Mutating a minibinder against a bacterial HNH domain-containing protein

The target was an HNH domain-containing protein from bacteria.

Target sequence: MAKRKKSLKTKLKIKAITLAKLRAKERDGYICQKCDKEVSGRNCHGSHVIPVSQDGRLACDVLNIKAMCTHCHMFWWHKDPLAAQPWFKSKFPERWKYLQKERINNLKKGAIQISFYEQILEELDT

Starting minibinder: SDEEIRAMRELVREYMRRTGMSKSAKLNLKKMPFASFKVLYKRVQRRLKDKSPEAQAAALAKMLQ

Here is the predicted structure of the unmutated complex.
């Protein structure tokens, strides 16, 4: 039984998300945006505001990613979205407004093309 | 151009100083790698291209607070 290779589109998506998380952590100074602790290495998560499953284009948008320590990411953000989402809206009201507008606009678009990820990677690889 | 983007970062810094944004927001922008600021700028540019540089800087600062 042979394993299927990842498509080029999937490989580019993974690269784009990985680089976007790196750029978001750099922007956030490697400080957890919830608890304000300095975080490093595997303890620093690039945490999506709008889930990847809901919007694949925002999955690689740095404004949709925030640095979080493991505790806040796994045991607060994911466990209590009813508290966590309003917290994001309150702390980052302009980013929240941007994300809602982009999410709605993206609903009008068709399937994500390889060229989208290529352009995002060029943007992220400054 | 990169020079235009660097000028925009200085406008954002001035906006933060003038409006009294938190010390942590101002310090974070000062320490932010240029690559990270450039990515942020490009993400919002198409929404802000028709606005004055000052209005663009204000919008970027508010996203970073």
């Amino acid at each position: 039984m042979a394993k299927r290779k990842k498509s080029l589109k999937t490989k580019l998506k993974i690269k784009a998300i990985t680089l976007a998380k790196l750029r978001a952590k750099e922007r956030d100074g490697y400080i957890c945006q919830k608890c304000d602790k300095e975080v490093s290495g595997r303890n620093c998560h690039g945490s999506h505001v709008i889930p990847v499953s809901q919007d694949g284009r925002l999955a690689c948008d740095v404004l949709n990613i925030k640095a979080m320590c493991t505790h806040c990411h796994m045991f607060w953000w994911h466990k209590d979205p009813l508290a966590a989402q309003p917290w994001f809206k309150s702390k980052f009201p302009e980013r929240w407004k941007y994300l809602q507008k982009e999410r709605i606009n993206n609903l009008k678009k068709g399937a994500i093309q390889i060229s989208f990820y290529e352009q995002i990677l060029e943007e992220l690889d400054t | 151009s990169d020079e235009e983007i660097r000028a925009m970062r200085e406008l954002v810094r001035e906006y933060m100083r003038r409006t009294g944004m938190s010390k942590s927001a101002k310090l974070n922008l000062k320490k932010m790698p240029f690559a990270s600021f450039k990515v942020l700028y490009k993400r919002v540019q198409r929404r802000l291209k028709d606005k004055s540089p000052e209005a663009q800087a204000a919008a970027l600062a508010k996203m970073l607070q």

All structures here were modelled, and every statement about binding is a prediction drawn from them, not a measurement.

The first mutant, A35K, was predicted to bind more tightly than the starting design. In the binder's third helix, alanine had only grazed target R23 and T126. The longer lysine rested against both, and binder K38 and K42 gained hydrogen bonds to T126, which probably outweighed placing a positive charge near R23. This became the working design.

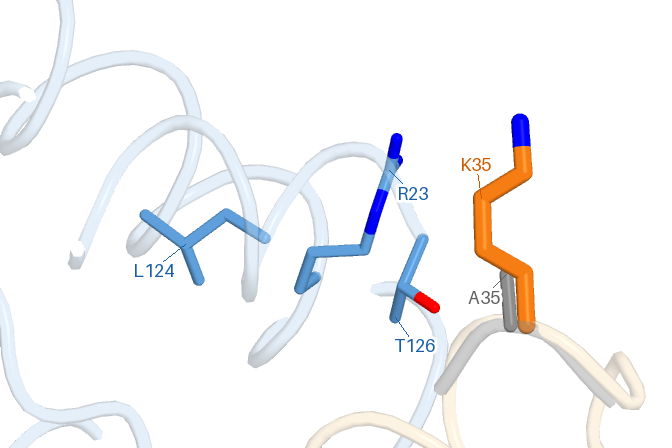
A35K beside target R23, L124 and T126, with the old side chain gray, the new one orange and target residues blue. Here and below, any dashes link polar atoms that lie close in one sampled model; some don't hold up in repeat predictions, and the text doesn't count them.

Combining S36D with K62A gave a mutant predicted to bind much more weakly, and it was discarded. Binder S36 had hydrogen-bonded to target E26, while K62, in the fourth helix, had lain against target E94. The mutant could not be placed reliably on the target. Aspartate may have been repelled by E26, but the two mutations were not tested separately.

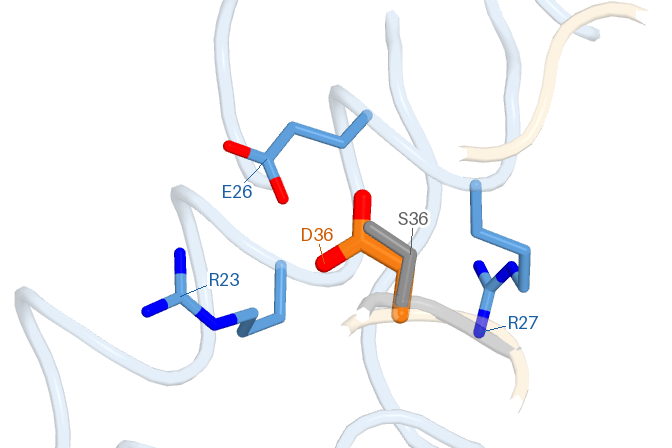
S36D laid onto the earlier design's pose, near target R23, E26 and R27.

With K38M, predicted binding was weaker, so lysine stayed. Methionine still touched target T126 but could not hydrogen-bond to it as lysine had, and binder K42 lost its bond to T126 too. The nearby end of the target chain carries the acidic E123 and D125, so a positive side chain may suit it better than a hydrophobic one.

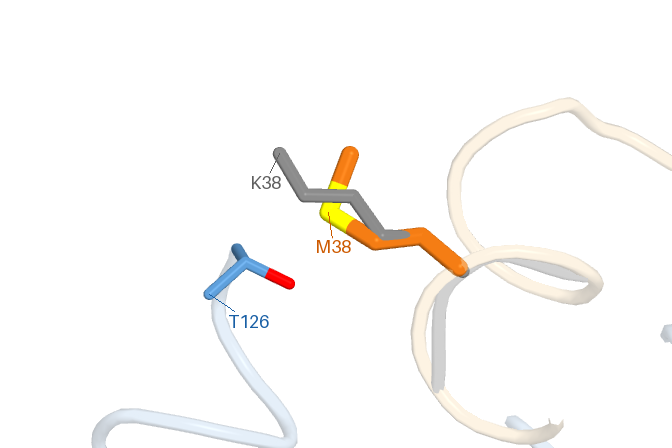
K38M beside target T126.

The K42E mutant was predicted to bind far more weakly and was dropped. One helical turn beyond K38, the lysine had contacted target E123 and hydrogen-bonded to T126. Glutamate yielded no dependable model of the complex, plausibly because it brought negative charge to an acidic surface.

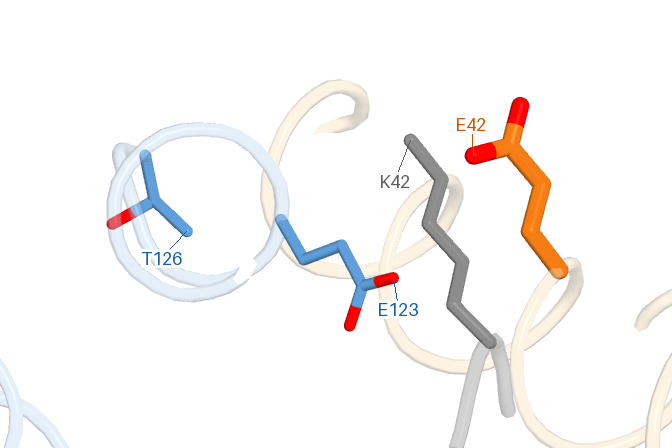
K42E with target E123 and T126.

R43Q left predicted binding about the same and was not adopted. The arginine, also in the third helix, had formed salt bridges with target D61 and E123. Glutamine hydrogen-bonded to target D61 and Y98 instead, while binder K42 reached the backbone of target D125 and binder S36 lost its bond to target E26. Gains and losses seemed to balance.

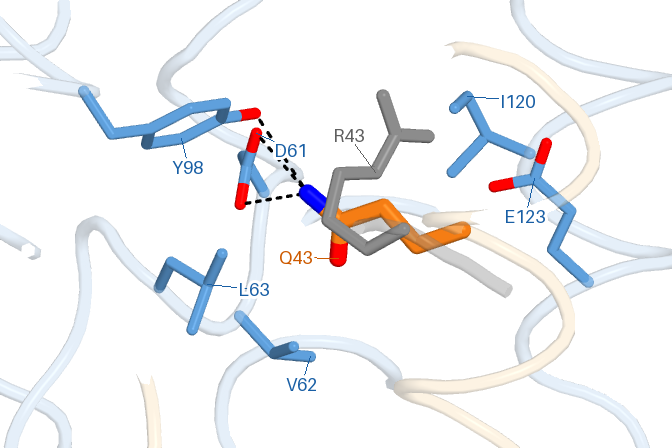
R43Q among target D61, V62, L63, Y98, I120 and E123.

Weaker binding was predicted for K42H, which was set aside. Histidine kept the contact with target E123 but lost those with T126, and binder K38 also lost its hydrogen bond there. Shorter and mostly uncharged, histidine was probably a poor substitute for lysine's flexible, charged tip.

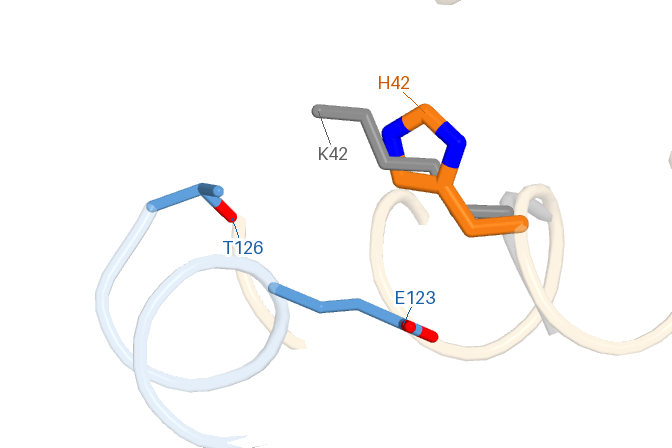
K42H with target E123 and T126.

The N28R mutant was predicted to bind more tightly. In the binder's second helix, asparagine had made only glancing contact with target D28 and I31. Arginine settled against D28, where its length and positive charge likely helped, although no salt bridge appeared. The mutation joined A35K in the working design.

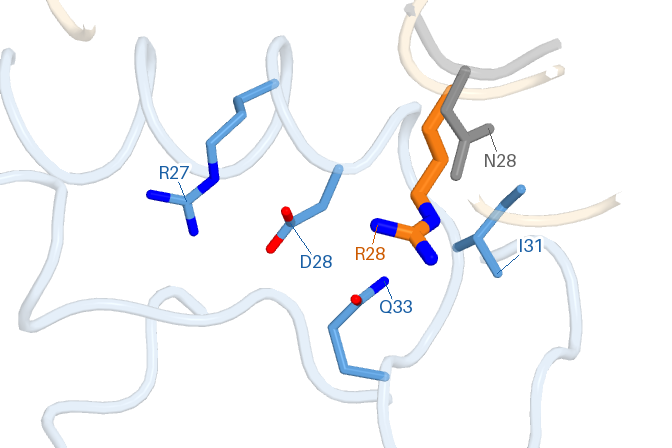
N28R near target R27, D28, I31 and Q33.

S36K together with L40M was predicted to bind much more weakly, and neither was kept. The serine had hydrogen-bonded to target E26, and the leucine had sat against target L63. No trustworthy binding position emerged. Lysine might have complemented E26 in charge, but it may have been too large for a spot also flanked by target R23 and R27. L40M could also have been responsible.

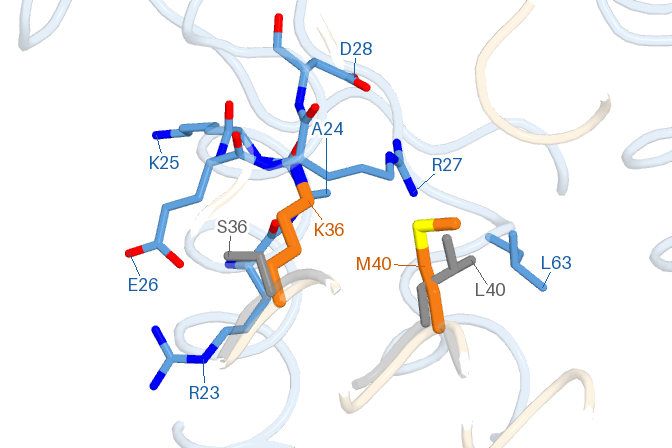
S36K and L40M laid onto the earlier design's pose, with target R23 through D28 and L63.

For K26Q with S36A, the prediction was tighter binding, and both entered the working design. Binder position 26, in the second helix, had no lasting target contact before or after. Alanine at 36 gave up the hydrogen bond to target E26 and simply nestled against that residue, while binder K35 gained contact with target D125. The hydrogen bond thus appeared dispensable, and small size may have mattered more, though neither mutation could be credited alone.

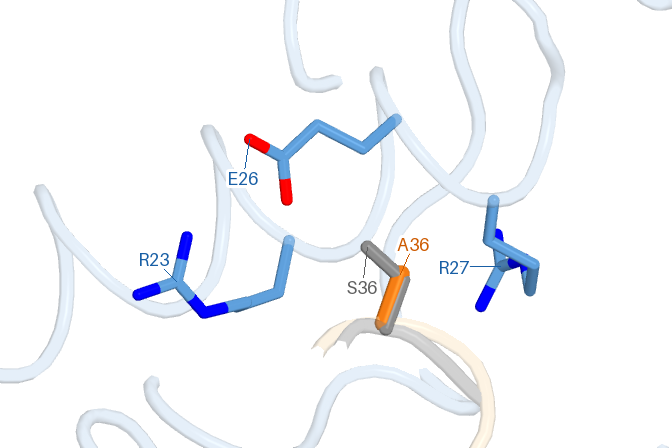
S36A near target R23, E26 and R27.

Pairing K35Q with K42N produced no real change in predicted binding, so both lysines remained. Glutamine at 35 lost a salt bridge to target D125, but replaced the like-charge encounter with target R23 with a hydrogen bond and also bonded to the backbone of T126. The short asparagine at 42 hardly reached target E123 or T126. The new bonds, including one from binder K31 to the backbone of target G29, may have offset the losses.

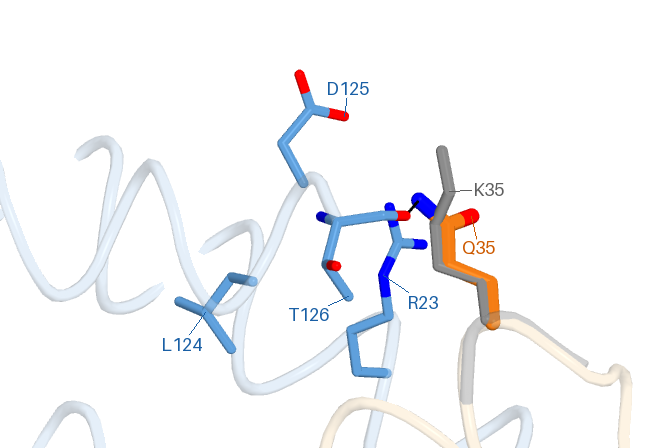
K35Q with target R23, L124, D125 and T126.

V39I was predicted to bind far more weakly and was rejected. Valine, in the third helix, had fitted against target R23, V62 and L124. Isoleucine touched the same residues, so its own contacts did not explain the drop. Its extra carbon may have nudged the helix in a snug site, consistent with binder K35 losing its salt bridge to target D125.

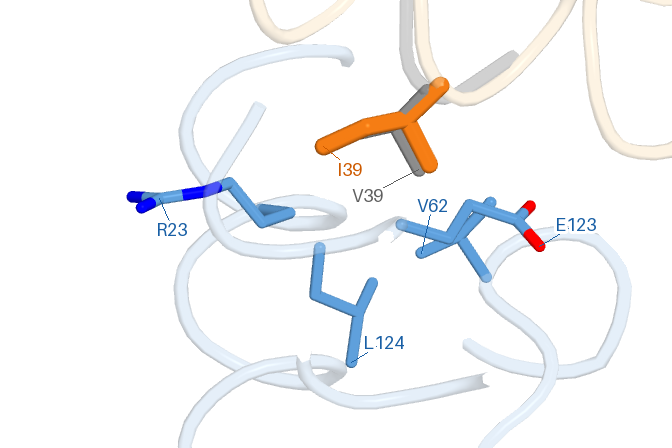
V39I among target R23, V62, E123 and L124.

The K38Q mutant was predicted to bind more weakly and was not carried forward. Glutamine stayed against target T126 without the hydrogen bond, and new contacts from binder R43 and K62 did not make up the difference. Polar or hydrophobic, both neutral replacements at 38 had fallen short, suggesting that the charge mattered.

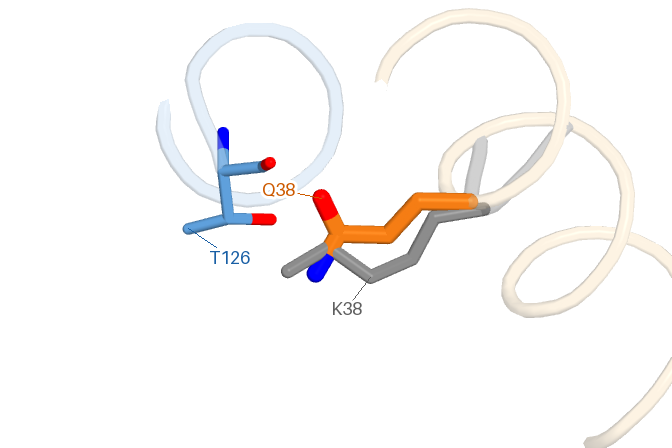
K38Q beside target T126.

Much weaker binding was predicted when R28H was combined with K35M, leaving the working design unchanged. Histidine hydrogen-bonded to the backbone of target R27 but gave up arginine's contacts with target D28 and I31. Methionine still touched target R23 and T126 but lost the salt bridge to D125, and binder K38 and K42 both lost their hydrogen bonds to T126. Either mutation, or both, could have caused the decline.

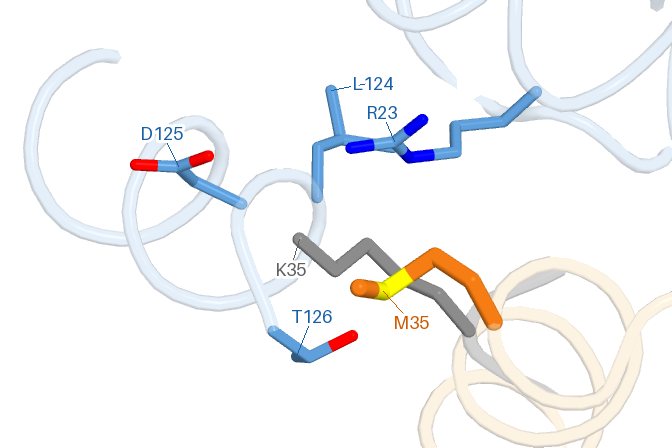
K35M with target R23, L124, D125 and T126.

V39W was predicted to bind far more weakly, so valine stayed. The mutant had no convincing position on the target. If the space between target R23, V62 and L124 was already tight for isoleucine, tryptophan's double ring would probably not fit at all.

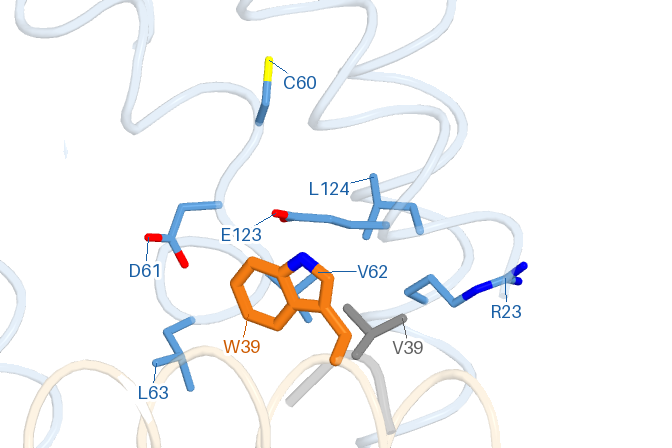
V39W among target R23, C60, D61, V62, L63, E123 and L124.

The mutant carrying K35Y and K42M was predicted to bind much more weakly and was discarded. Tyrosine lay against target R23 and T126 and hydrogen-bonded to target E26, but lost the salt bridge to D125. Methionine kept contact with target E123, while the hydrogen bonds to T126 from binder positions 38 and 42 vanished. The earlier K35Q and K42N pair had removed the same charges without a predicted cost, so losing every hydrogen bond to T126, or adding hydrophobic bulk, was a likelier cause than charge alone.

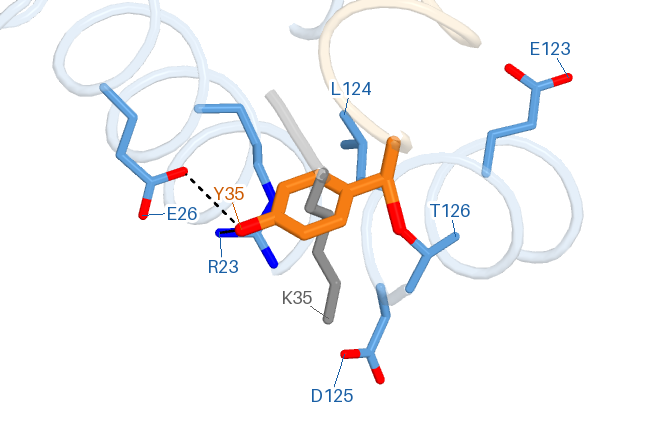
K35Y with target R23, E26, E123, L124, D125 and T126.

R43Q, tried again on the current working design, was predicted to bind far more weakly and was not kept. Glutamine traded the salt bridges with target D61 and E123 for a hydrogen bond to D61 and contact with target L63, this time without bonding to Y98. Binder R46 took up a salt bridge with E123, but binder R28 lost contact with target D28, and binder K35 with target D125. A mutation that had been neutral before N28R, K26Q and S36A was now costly, so its effect appeared to depend on the rest of the binder.

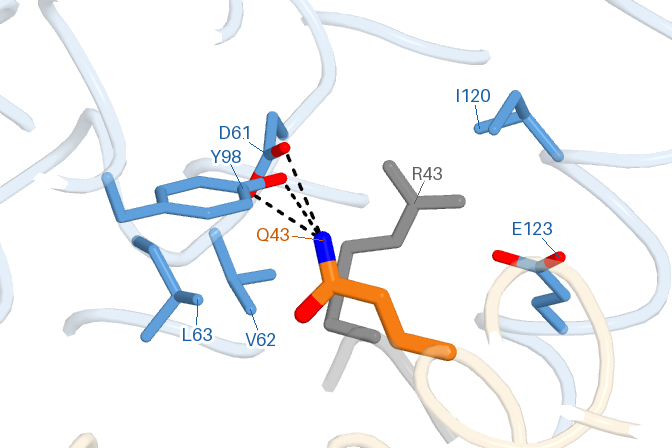
R43Q among target D61, V62, L63, Y98, I120 and E123.

M8L was predicted to bind more tightly and was adopted. Neither methionine nor leucine, in the first helix, made steady contact with the target. The second helix nevertheless gained contacts: binder S24 hydrogen-bonded to target D36, binder L27 met target I31, and binder R28 hydrogen-bonded to target Q33. Leucine may have adjusted how the binder's helices sat together. Binder K38 lost its hydrogen bond to target T126, suggesting that this bond was not essential.

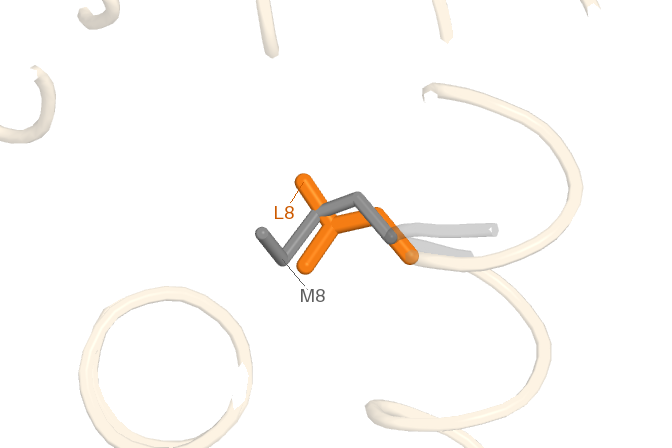
M8L, with no target residue close enough to be drawn.

That mutant was the best overall. It carried M8L, K26Q, N28R, A35K and S36A, had a confidently modelled interface, and was predicted to bind much more tightly than the starting design.

Final minibinder: SDEEIRALRELVREYMRRTGMSKSAQLRLKKMPFKAFKVLYKRVQRRLKDKSPEAQAAALAKMLQ

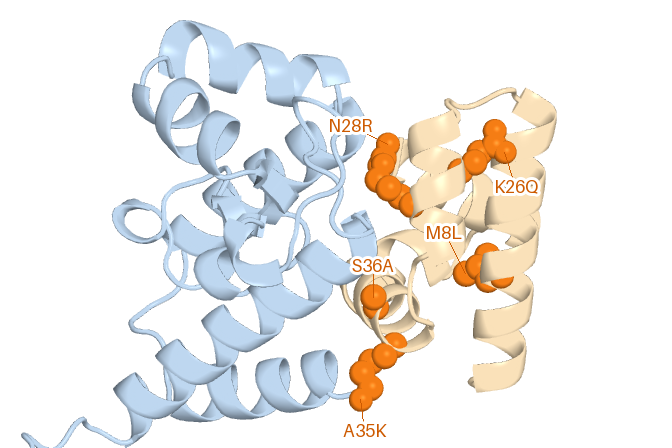
The final complex, with the target pale blue, the binder pale orange and side chains that differ from the start as orange spheres.

For this target, the predictions favored a binder whose third helix set a compact hydrophobic center among positive side chains. Position 39 was best as valine against target R23, V62 and L124, and even isoleucine seemed too large. The best design kept leucine at 40 against target L63 and a small alanine at 36 against target E26. Around them, the predictions favored lysines at 35, 38 and 42 facing the target's E123 to T126 stretch, although glutamine at 35 with asparagine at 42 was tolerated. Arginine was the safer choice at 43, bridging to target D61 and E123, while binder R47, never varied, paired with target E102. On the second helix, arginine was favored at 28, reaching target D28, I31 and Q33, supported indirectly by leucine at 8. The predictions argued against enlarging position 39, removing the charge at 38, or placing glutamate or histidine at 42. Less certainly, because these came only in pairs, they also argued against charged residues at 36 and bulky hydrophobic ones at 35 and 42.